User: The target is a bacterial addiction module toxin of the HicA family.

Target sequence: MPKIPGVNPEQAVKALEKVGFRMIRQGKHIIMSDGIIRLTLPRHNPINAFTRGAIARDAGLSPEEFKKLL

Starting nanobody, numbered sequentially: EVQLVESGGRLVRTGGSLRLSCAASGRTLNDYRVGWFRQAPGKEREVVAAIRFSSGITWHADFVKGRFTISRDNAKNTVYLQMNSLKPEDTAVYYCAATRLYTSDPGPPLYWGQGTQVTVSS

The two are predicted to dock like this:
Amino acid sequence: MPKIPGVNPEQAVKALEKVGFRMIRQGKHIIMSDGIIRLTLPRHNPINAFTRGAIARDAGLSPEEFKKLL
Amino acid sequence: EVQLVESGGRLVRTGGSLRLSCAASGRTLNDYRVGWFRQAPGKEREVVAAIRFSSGITWHADFVKGRFTISRDNAKNTVYLQMNSLKPEDTAVYYCAATRLYTSDPGPPLYWGQGTQVTVSS
């Protein structure tokens, strides 16, 4: 069974930018917003599957939609 | 340029229900994320719920989970907020706002409606 490789923070940022999110602050964590929803992304590589699932859900994306953006 | 008009705000009793509507004109909402915001007197405007119009995928703030549900009707180009189990703390002007999803612009603007007043009595 193929495993999905770990997602680094830069990949997550690029994926979310495709659906209207922009980075608004970068420090201990990455903060993104689409003008309505704020997301907090970890800076550490790789982003684990639990955290990746939470990010997708908070962004209003299914896991499949998020995976297609990566 | 999308234009948004909210309706449905009124006085209701604690425990009551109300549905707000946000009708869009000028453009279809298909490429938009739409949100409901509220602002009580003396408080900052806060996001209540949001929806990705084309897919129908939703987000709700923790303080309304289980009580409020955002939804949409593609054919009517309209977004709704179903509010159940209303509390006096829900008293506010409710606004809908929309922003484009598929843009490389650094900060696409929010397009706001004029708001609709919801008052929840004891």

All structures and outcomes here come from computation, not from experiments. What happens with the binder swap Thr99Arg?

Advisor: Thr99, in CDR3, rests against the target's Ile36. The candidate ranks about level with the start, which remains the working design. Arg99 reaches the target's Gly20 and Asp34 and hydrogen-bonds to their backbones, while binder Arg52 gains a salt bridge to target Glu65. Losing the Ile36 contact may offset these additions.

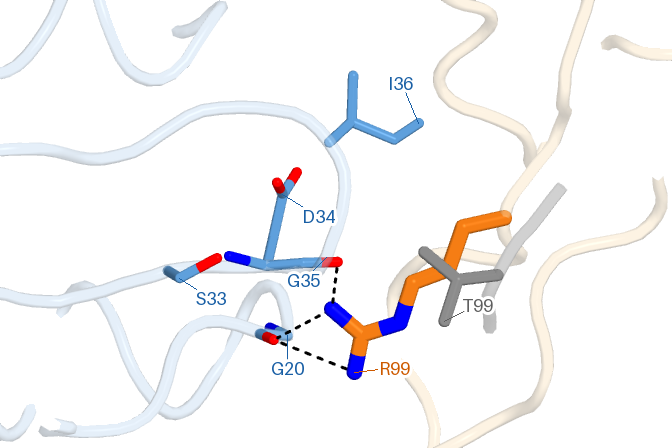
Thr99Arg is shown with the old side chain gray, the new one orange, and target residues, including Gly20, Asp34 and Ile36, blue. Throughout, dashed lines are the polar contacts of just the one model drawn; the text counts only contacts that most of the models share.

User: What about Ala50Glu + Arg52Lys?

Advisor: In CDR2, Ala50 sits against the target's Ile37, while Arg52 touches its Val19 and hydrogen-bonds to the backbone of its Ala59 and Gly60. The pair ranks lower. No reliable binding geometry emerges, so the cause is uncertain: a charge beside hydrophobic Ile37 could be costly, as could lysine's more limited hydrogen bonding.

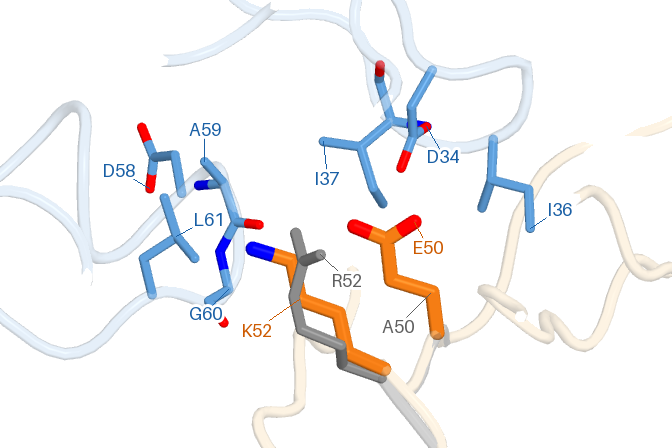
Ala50Glu + Arg52Lys is overlaid on the working design's pose near target Ile37, Ala59 and Gly60.

User: How does Arg33Lys + Thr99Arg fare?

Advisor: Arg33, in CDR1, forms a salt bridge with target Asp34, hydrogen-bonds to the backbone of target Ala59 and, like Thr99, contacts target Ile36. This candidate comes out behind in the prediction, with no dependable placement. Since Thr99Arg alone is neutral, suspicion falls on Lys33, which may be unable to span both polar partners as arginine does.

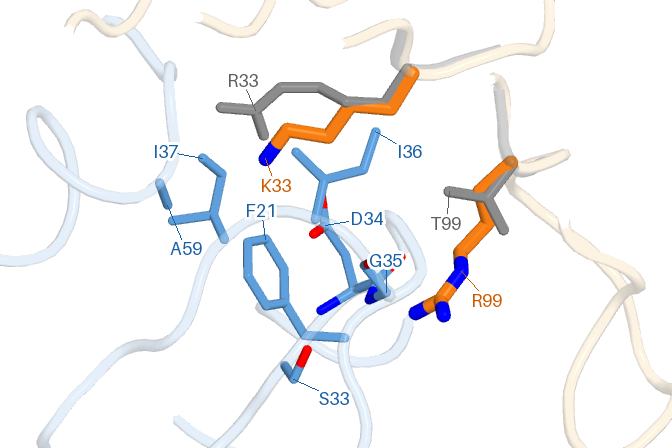
Arg33Lys + Thr99Arg is overlaid on the working design's pose beside target Asp34, Ile36 and Ala59.

User: And Ala50Leu + Ser55Arg?

Advisor: Ala50 meets the target's Ile37, and Ser55, also in CDR2, only grazes its Glu65. The candidate ranks worse, and its position on the target is unresolved. Leucine may be too bulky for alanine's space, but its effect cannot be separated from that of Arg55.

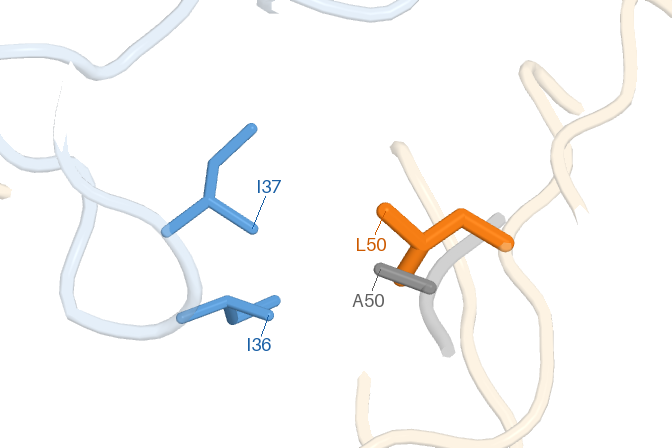
Ala50Leu appears with target Ile36 and Ile37.

User: What does Val34Met + Thr99Ile do?

Advisor: The binder's Val34, in CDR1, brushes the target's Ile36, against which Thr99 also lies. Together the swaps are predicted to impair binding. There is no trustworthy structure to explain why, though either larger side chain might disturb how the loops sit.

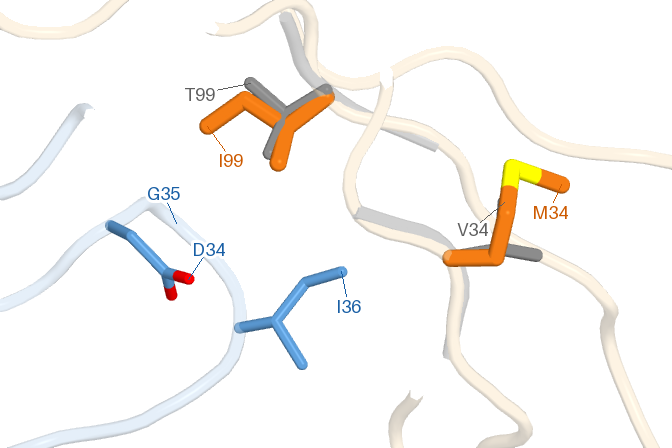
Val34Met + Thr99Ile is overlaid on the working design's pose near target Asp34, Gly35 and Ile36.

User: And Val34Ile + Thr99Arg?

Advisor: Again, Val34 skims the target's Ile36 and Thr99 leans on it. This candidate ranks higher and becomes the working design. Ile34 still hardly reaches the target. Arg99 hydrogen-bonds to the backbones of target Gly20 and Asp34 and lies against both as well as Ile36, and binder Arg52 gains the salt bridge to target Glu65. Because Thr99Arg alone makes no difference, Ile34 appears to matter, perhaps by adjusting packing beneath the loops.

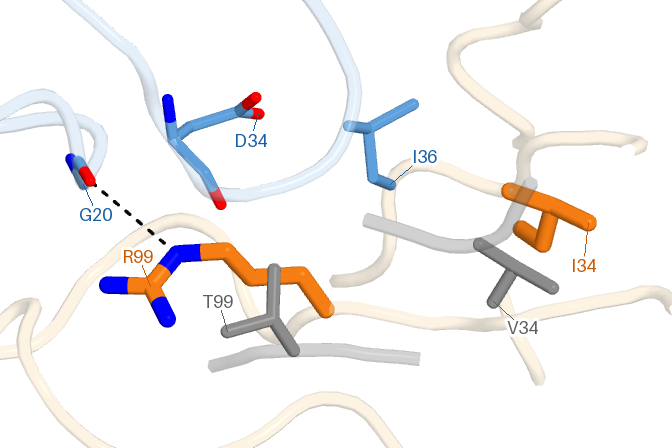
Val34Ile + Thr99Arg is drawn with target Gly20, Asp34 and Ile36.

User: What follows from Tyr102Lys?

Advisor: Tyr102, in CDR3, lies against the target's Val19. The swap ranks below the working design and yields no credible arrangement of the complex. A flexible, charged lysine probably covers that hydrophobic valine less well than a flat aromatic ring.

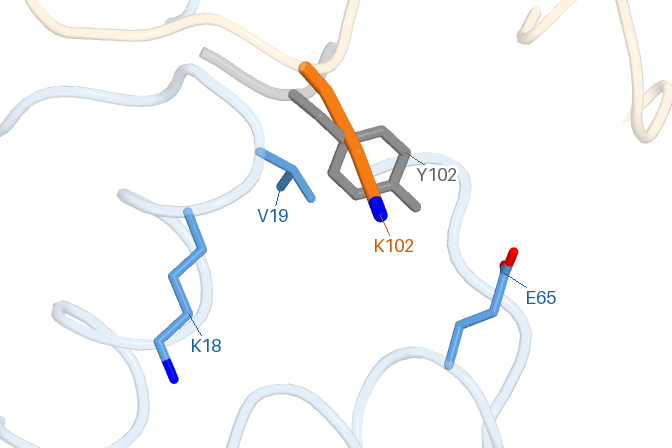
Tyr102Lys is shown near target Lys18, Val19 and Glu65.

User: How about Arg99Lys?

Advisor: Arg99 contacts the target's Gly20, Asp34 and Ile36, hydrogen-bonding to the backbone of the first two. Lysine ranks far worse, and the binder cannot be placed with confidence. Positive charge alone is apparently insufficient. Lysine may bring a charge into this spot without the spread of hydrogen bonds that compensates for burying arginine.

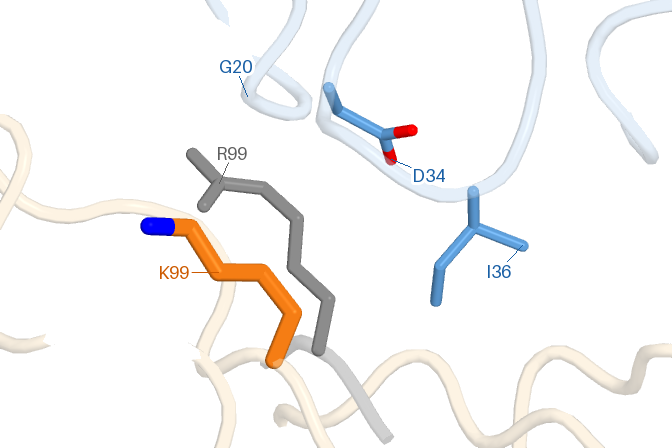
Arg99Lys appears among target Gly20, Asp34 and Ile36.

User: What is predicted for Arg52Lys + Ser55Thr?

Advisor: Arg52 now touches the target's Gly60, hydrogen-bonds to its backbone and pairs with target Glu65, while Ser55 just skirts Gly60. The candidate comes out behind. Lys52 keeps the salt bridge and contacts target Leu61 but loses the backbone bond, and Thr55 makes only glancing contact. Binder Trp59 also loses touch with target Asp58. The missing hydrogen bond is a plausible cause, although neither swap is tested alone.

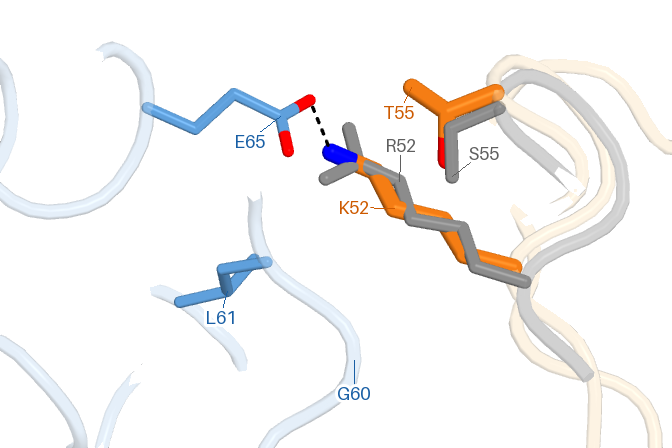
Arg52Lys + Ser55Thr is drawn beside target Gly60, Leu61 and Glu65.

User: And Gly35Phe + Leu101Asp?

Advisor: The binder's Gly35, in CDR1, scarcely meets target Ile36, and Leu101, in CDR3, brushes target Lys18, Val19 and Gly20. This pair ranks lower. Phe35 presses against target Ile36 and Ile37, while Asp101 finds no lasting partner. Binder Arg33 loses its Ile36 contact, and Arg99 gains a salt bridge to target Asp34 but loses its packing there and its bond to Gly20. The ring may crowd its neighbors, though the aspartate could also contribute.

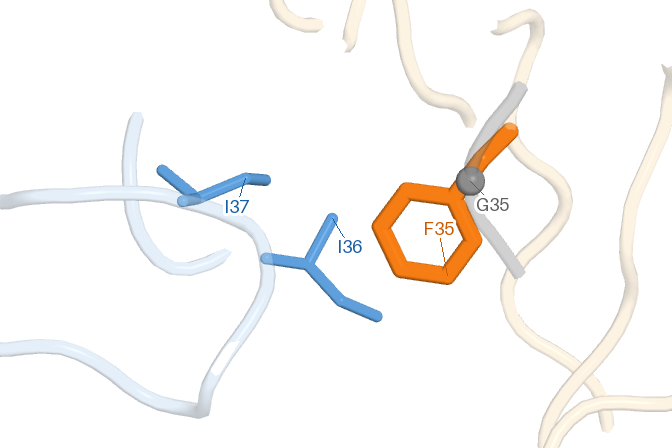
Gly35Phe is shown with target Ile36 and Ile37.

User: Where does Arg99Thr + Leu101Ile land?

Advisor: Arg99 bonds to the target backbone at Gly20 and Asp34 and touches Ile36, while Leu101 lightly meets the stretch around target Val19. The ranking is essentially unchanged, so the working design keeps Arg99 and Leu101. Thr99 retains only the Ile36 contact, Ile101 settles against Val19, and binder Arg33 picks up target Ile37. Added hydrophobic packing may balance the lost hydrogen bonds, which suggests that arginine is not the only workable residue at 99.

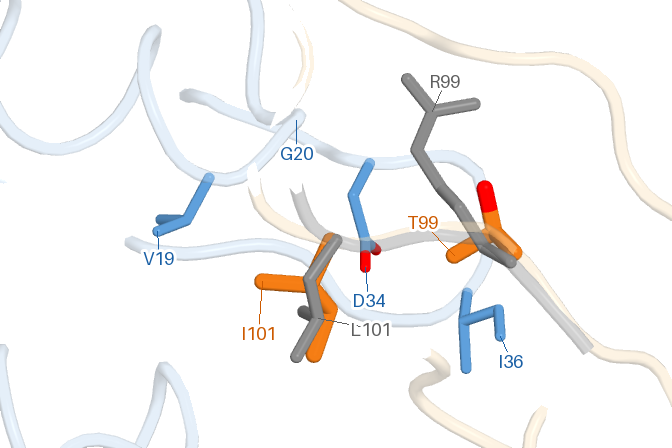
Arg99Thr + Leu101Ile appears with target Val19, Gly20, Asp34 and Ile36.

User: What does Ser55Asn do?

Advisor: Ser55 makes only faint contact with the target's Gly60. The candidate ranks far higher and becomes the working design. Asn55 hydrogen-bonds to the Gly60 backbone, which binder Arg52 also engages. Its amide extends farther than serine's hydroxyl and probably closes a gap that the shorter side chain cannot.

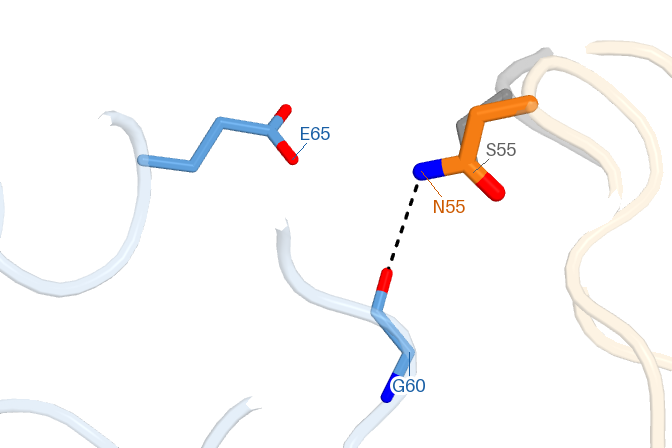
Ser55Asn is drawn near target Gly60 and Glu65.

User: How does Thr103Pro + Gly107Asp compare?

Advisor: Both are in CDR3, where Thr103 grazes the target's Glu17, Lys18 and Gly20, and Gly107 its Arg22. The pair is predicted to improve binding, and both swaps join the working design. Pro103 rests on Gly20, while Asp107 has no consistent target contact. Binder Arg52 loses its packing against target Gly60, and Arg99 its hydrogen bond to Gly20. Proline may stiffen the loop in a useful shape, but the credit cannot be assigned to either swap.

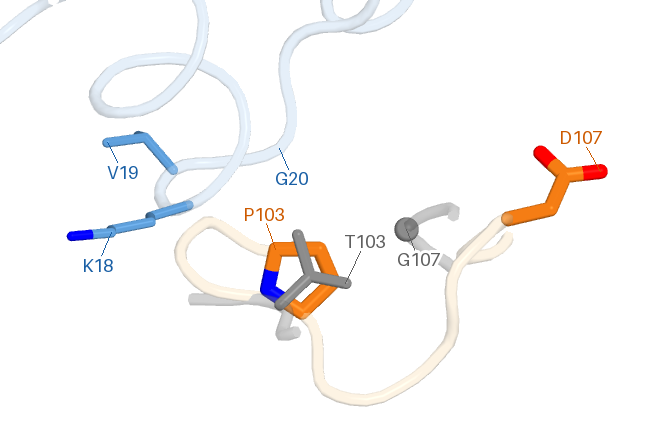
The close-up of Thr103Pro + Gly107Asp includes target Lys18, Val19 and Gly20.

User: What about Arg52Asn + Pro106Glu?

Advisor: Arg52 links the target's Gly60 backbone and Glu65 side chain, and Pro106, in CDR3, is at the edge of contact with target Arg22. The candidate ranks worse. Asn52 keeps the Gly60 bond, Glu106 makes a backbone hydrogen bond with Arg22, and binder Asn55 and Ile57 pick up target Glu65 and Ser62, respectively. However, Glu65 loses both the salt bridge and a hydrogen bond from binder Tyr102. Those losses may outweigh the gains, with either swap contributing.

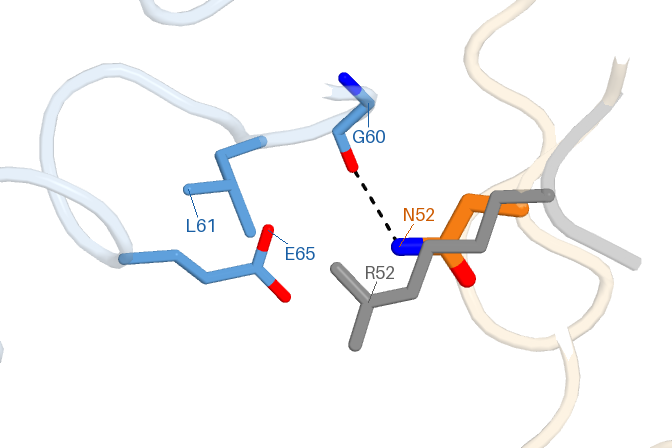
Arg52Asn is shown beside target Gly60, Leu61 and Glu65.

User: And Pro103Gly?

Advisor: Pro103 sits against the target's Gly20. Glycine comes out behind in the prediction. It makes no stable target contact, and packing is also lost between binder Arg33 and target Asp34, and between binder Arg99 and target Ile36. This fits the idea that proline's ring supplies both contact surface and loop rigidity.

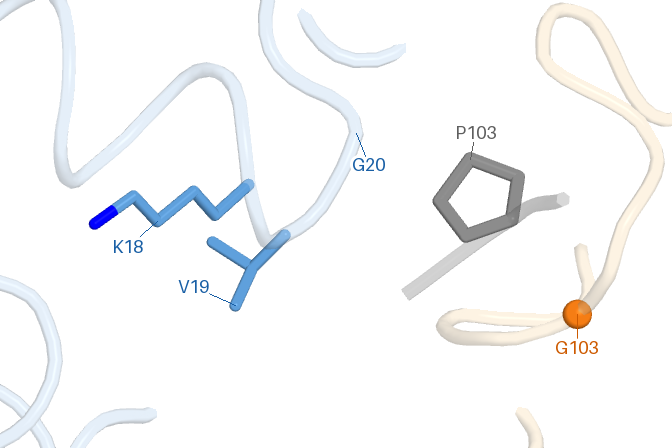
Pro103Gly appears near target Lys18, Val19 and Gly20.

User: What happens with Arg33Trp?

Advisor: Arg33 nestles among the target's Phe21, Asp34, Ile36 and Ile37, with a salt bridge to Asp34 and a hydrogen bond to the target's Ala59 backbone. Tryptophan ranks far lower, leaving no convincing model of the complex. Its rigid, neutral ring cannot form the salt bridge and probably fits poorly in a space that suits arginine's slender chain.

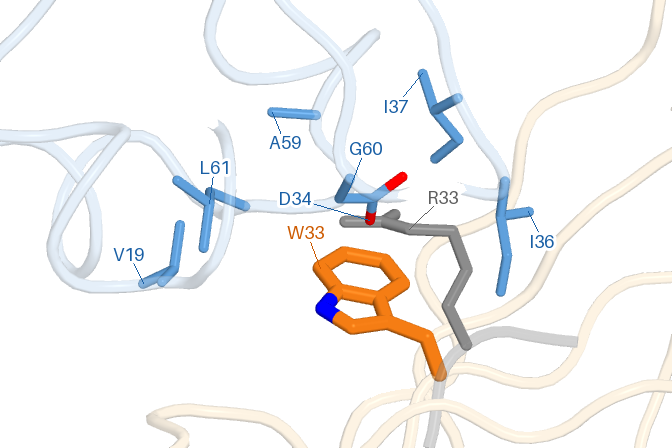
Arg33Trp is drawn among target residues including Asp34, Ile36, Ile37 and Ala59.

User: How does Gly35Ile fare?

Advisor: The binder's Gly35 is only just within reach of target Ile36. The swap is predicted to impair binding severely. Ile35 does contact Ile36, but binder Arg33 trades its packing against target Asp34 and Ile36 for Ala59, and Asn55 loses its bond to target Gly60. As in the phenylalanine candidate, bulk here seems to displace more useful interactions.

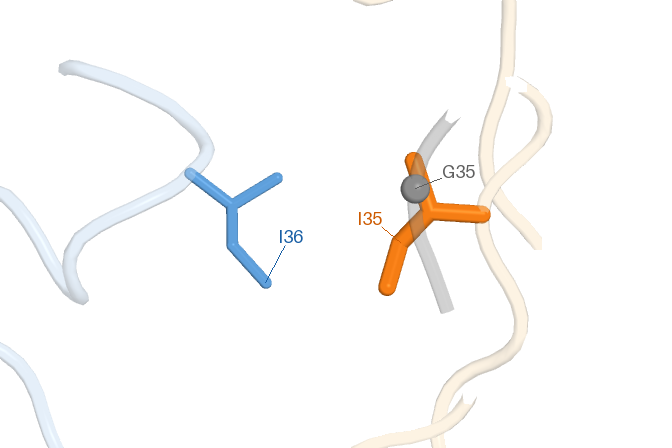
Gly35Ile is shown with target Ile36.

User: Which design ranks best overall, and what does this target want from a binder?

Advisor: The best carries Val34Ile + Ser55Asn + Thr99Arg + Thr103Pro + Gly107Asp. It ranks far above the start, and its interface is predicted with confidence.

Its sequence is: EVQLVESGGRLVRTGGSLRLSCAASGRTLNDYRIGWFRQAPGKEREVVAAIRFSNGITWHADFVKGRFTISRDNAKNTVYLQMNSLKPEDTAVYYCAARRLYPSDPDPPLYWGQGTQVTVSS

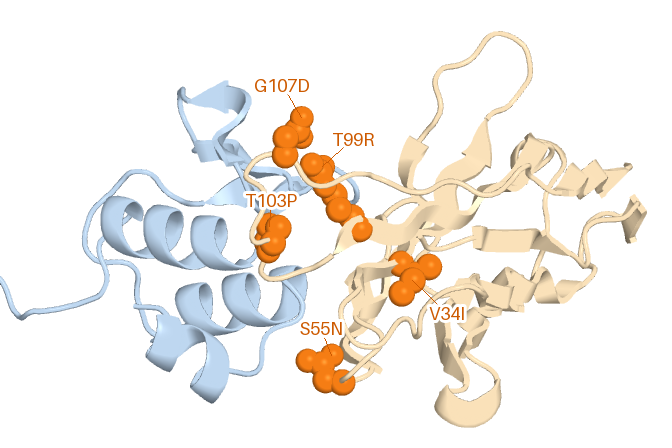
The whole final complex shows the target in pale blue and the binder in pale orange, with side chains that differ from the start as orange spheres.

The predictions favor a binder that covers the target's hydrophobic Val19, Ile36 and Ile37 while bonding to nearby backbone and acidic groups. On the binder, that means arginine at 33 for target Asp34 and Ala59, arginine at 52 for target Gly60 and Glu65, and asparagine at 55 for the Gly60 backbone.

For hydrophobic cover, binder Phe37, Val47 and Leu110 meet target Ile36, Trp59 meets target Ile37, and Ile57 meets target Leu61, though none of these is varied. In CDR3, the predictions favor aromatic Tyr102 over target Val19 and rigid Pro103 against target Gly20. Binder position 99 accepts arginine alongside Ile34, and threonine does about as well when paired with Ile101.

They disfavor lysine in place of the interface arginines or Tyr102, tryptophan at 33, glycine at 103 and bulk at 35. Larger residues at 50 also look risky, although that evidence comes only from paired swaps.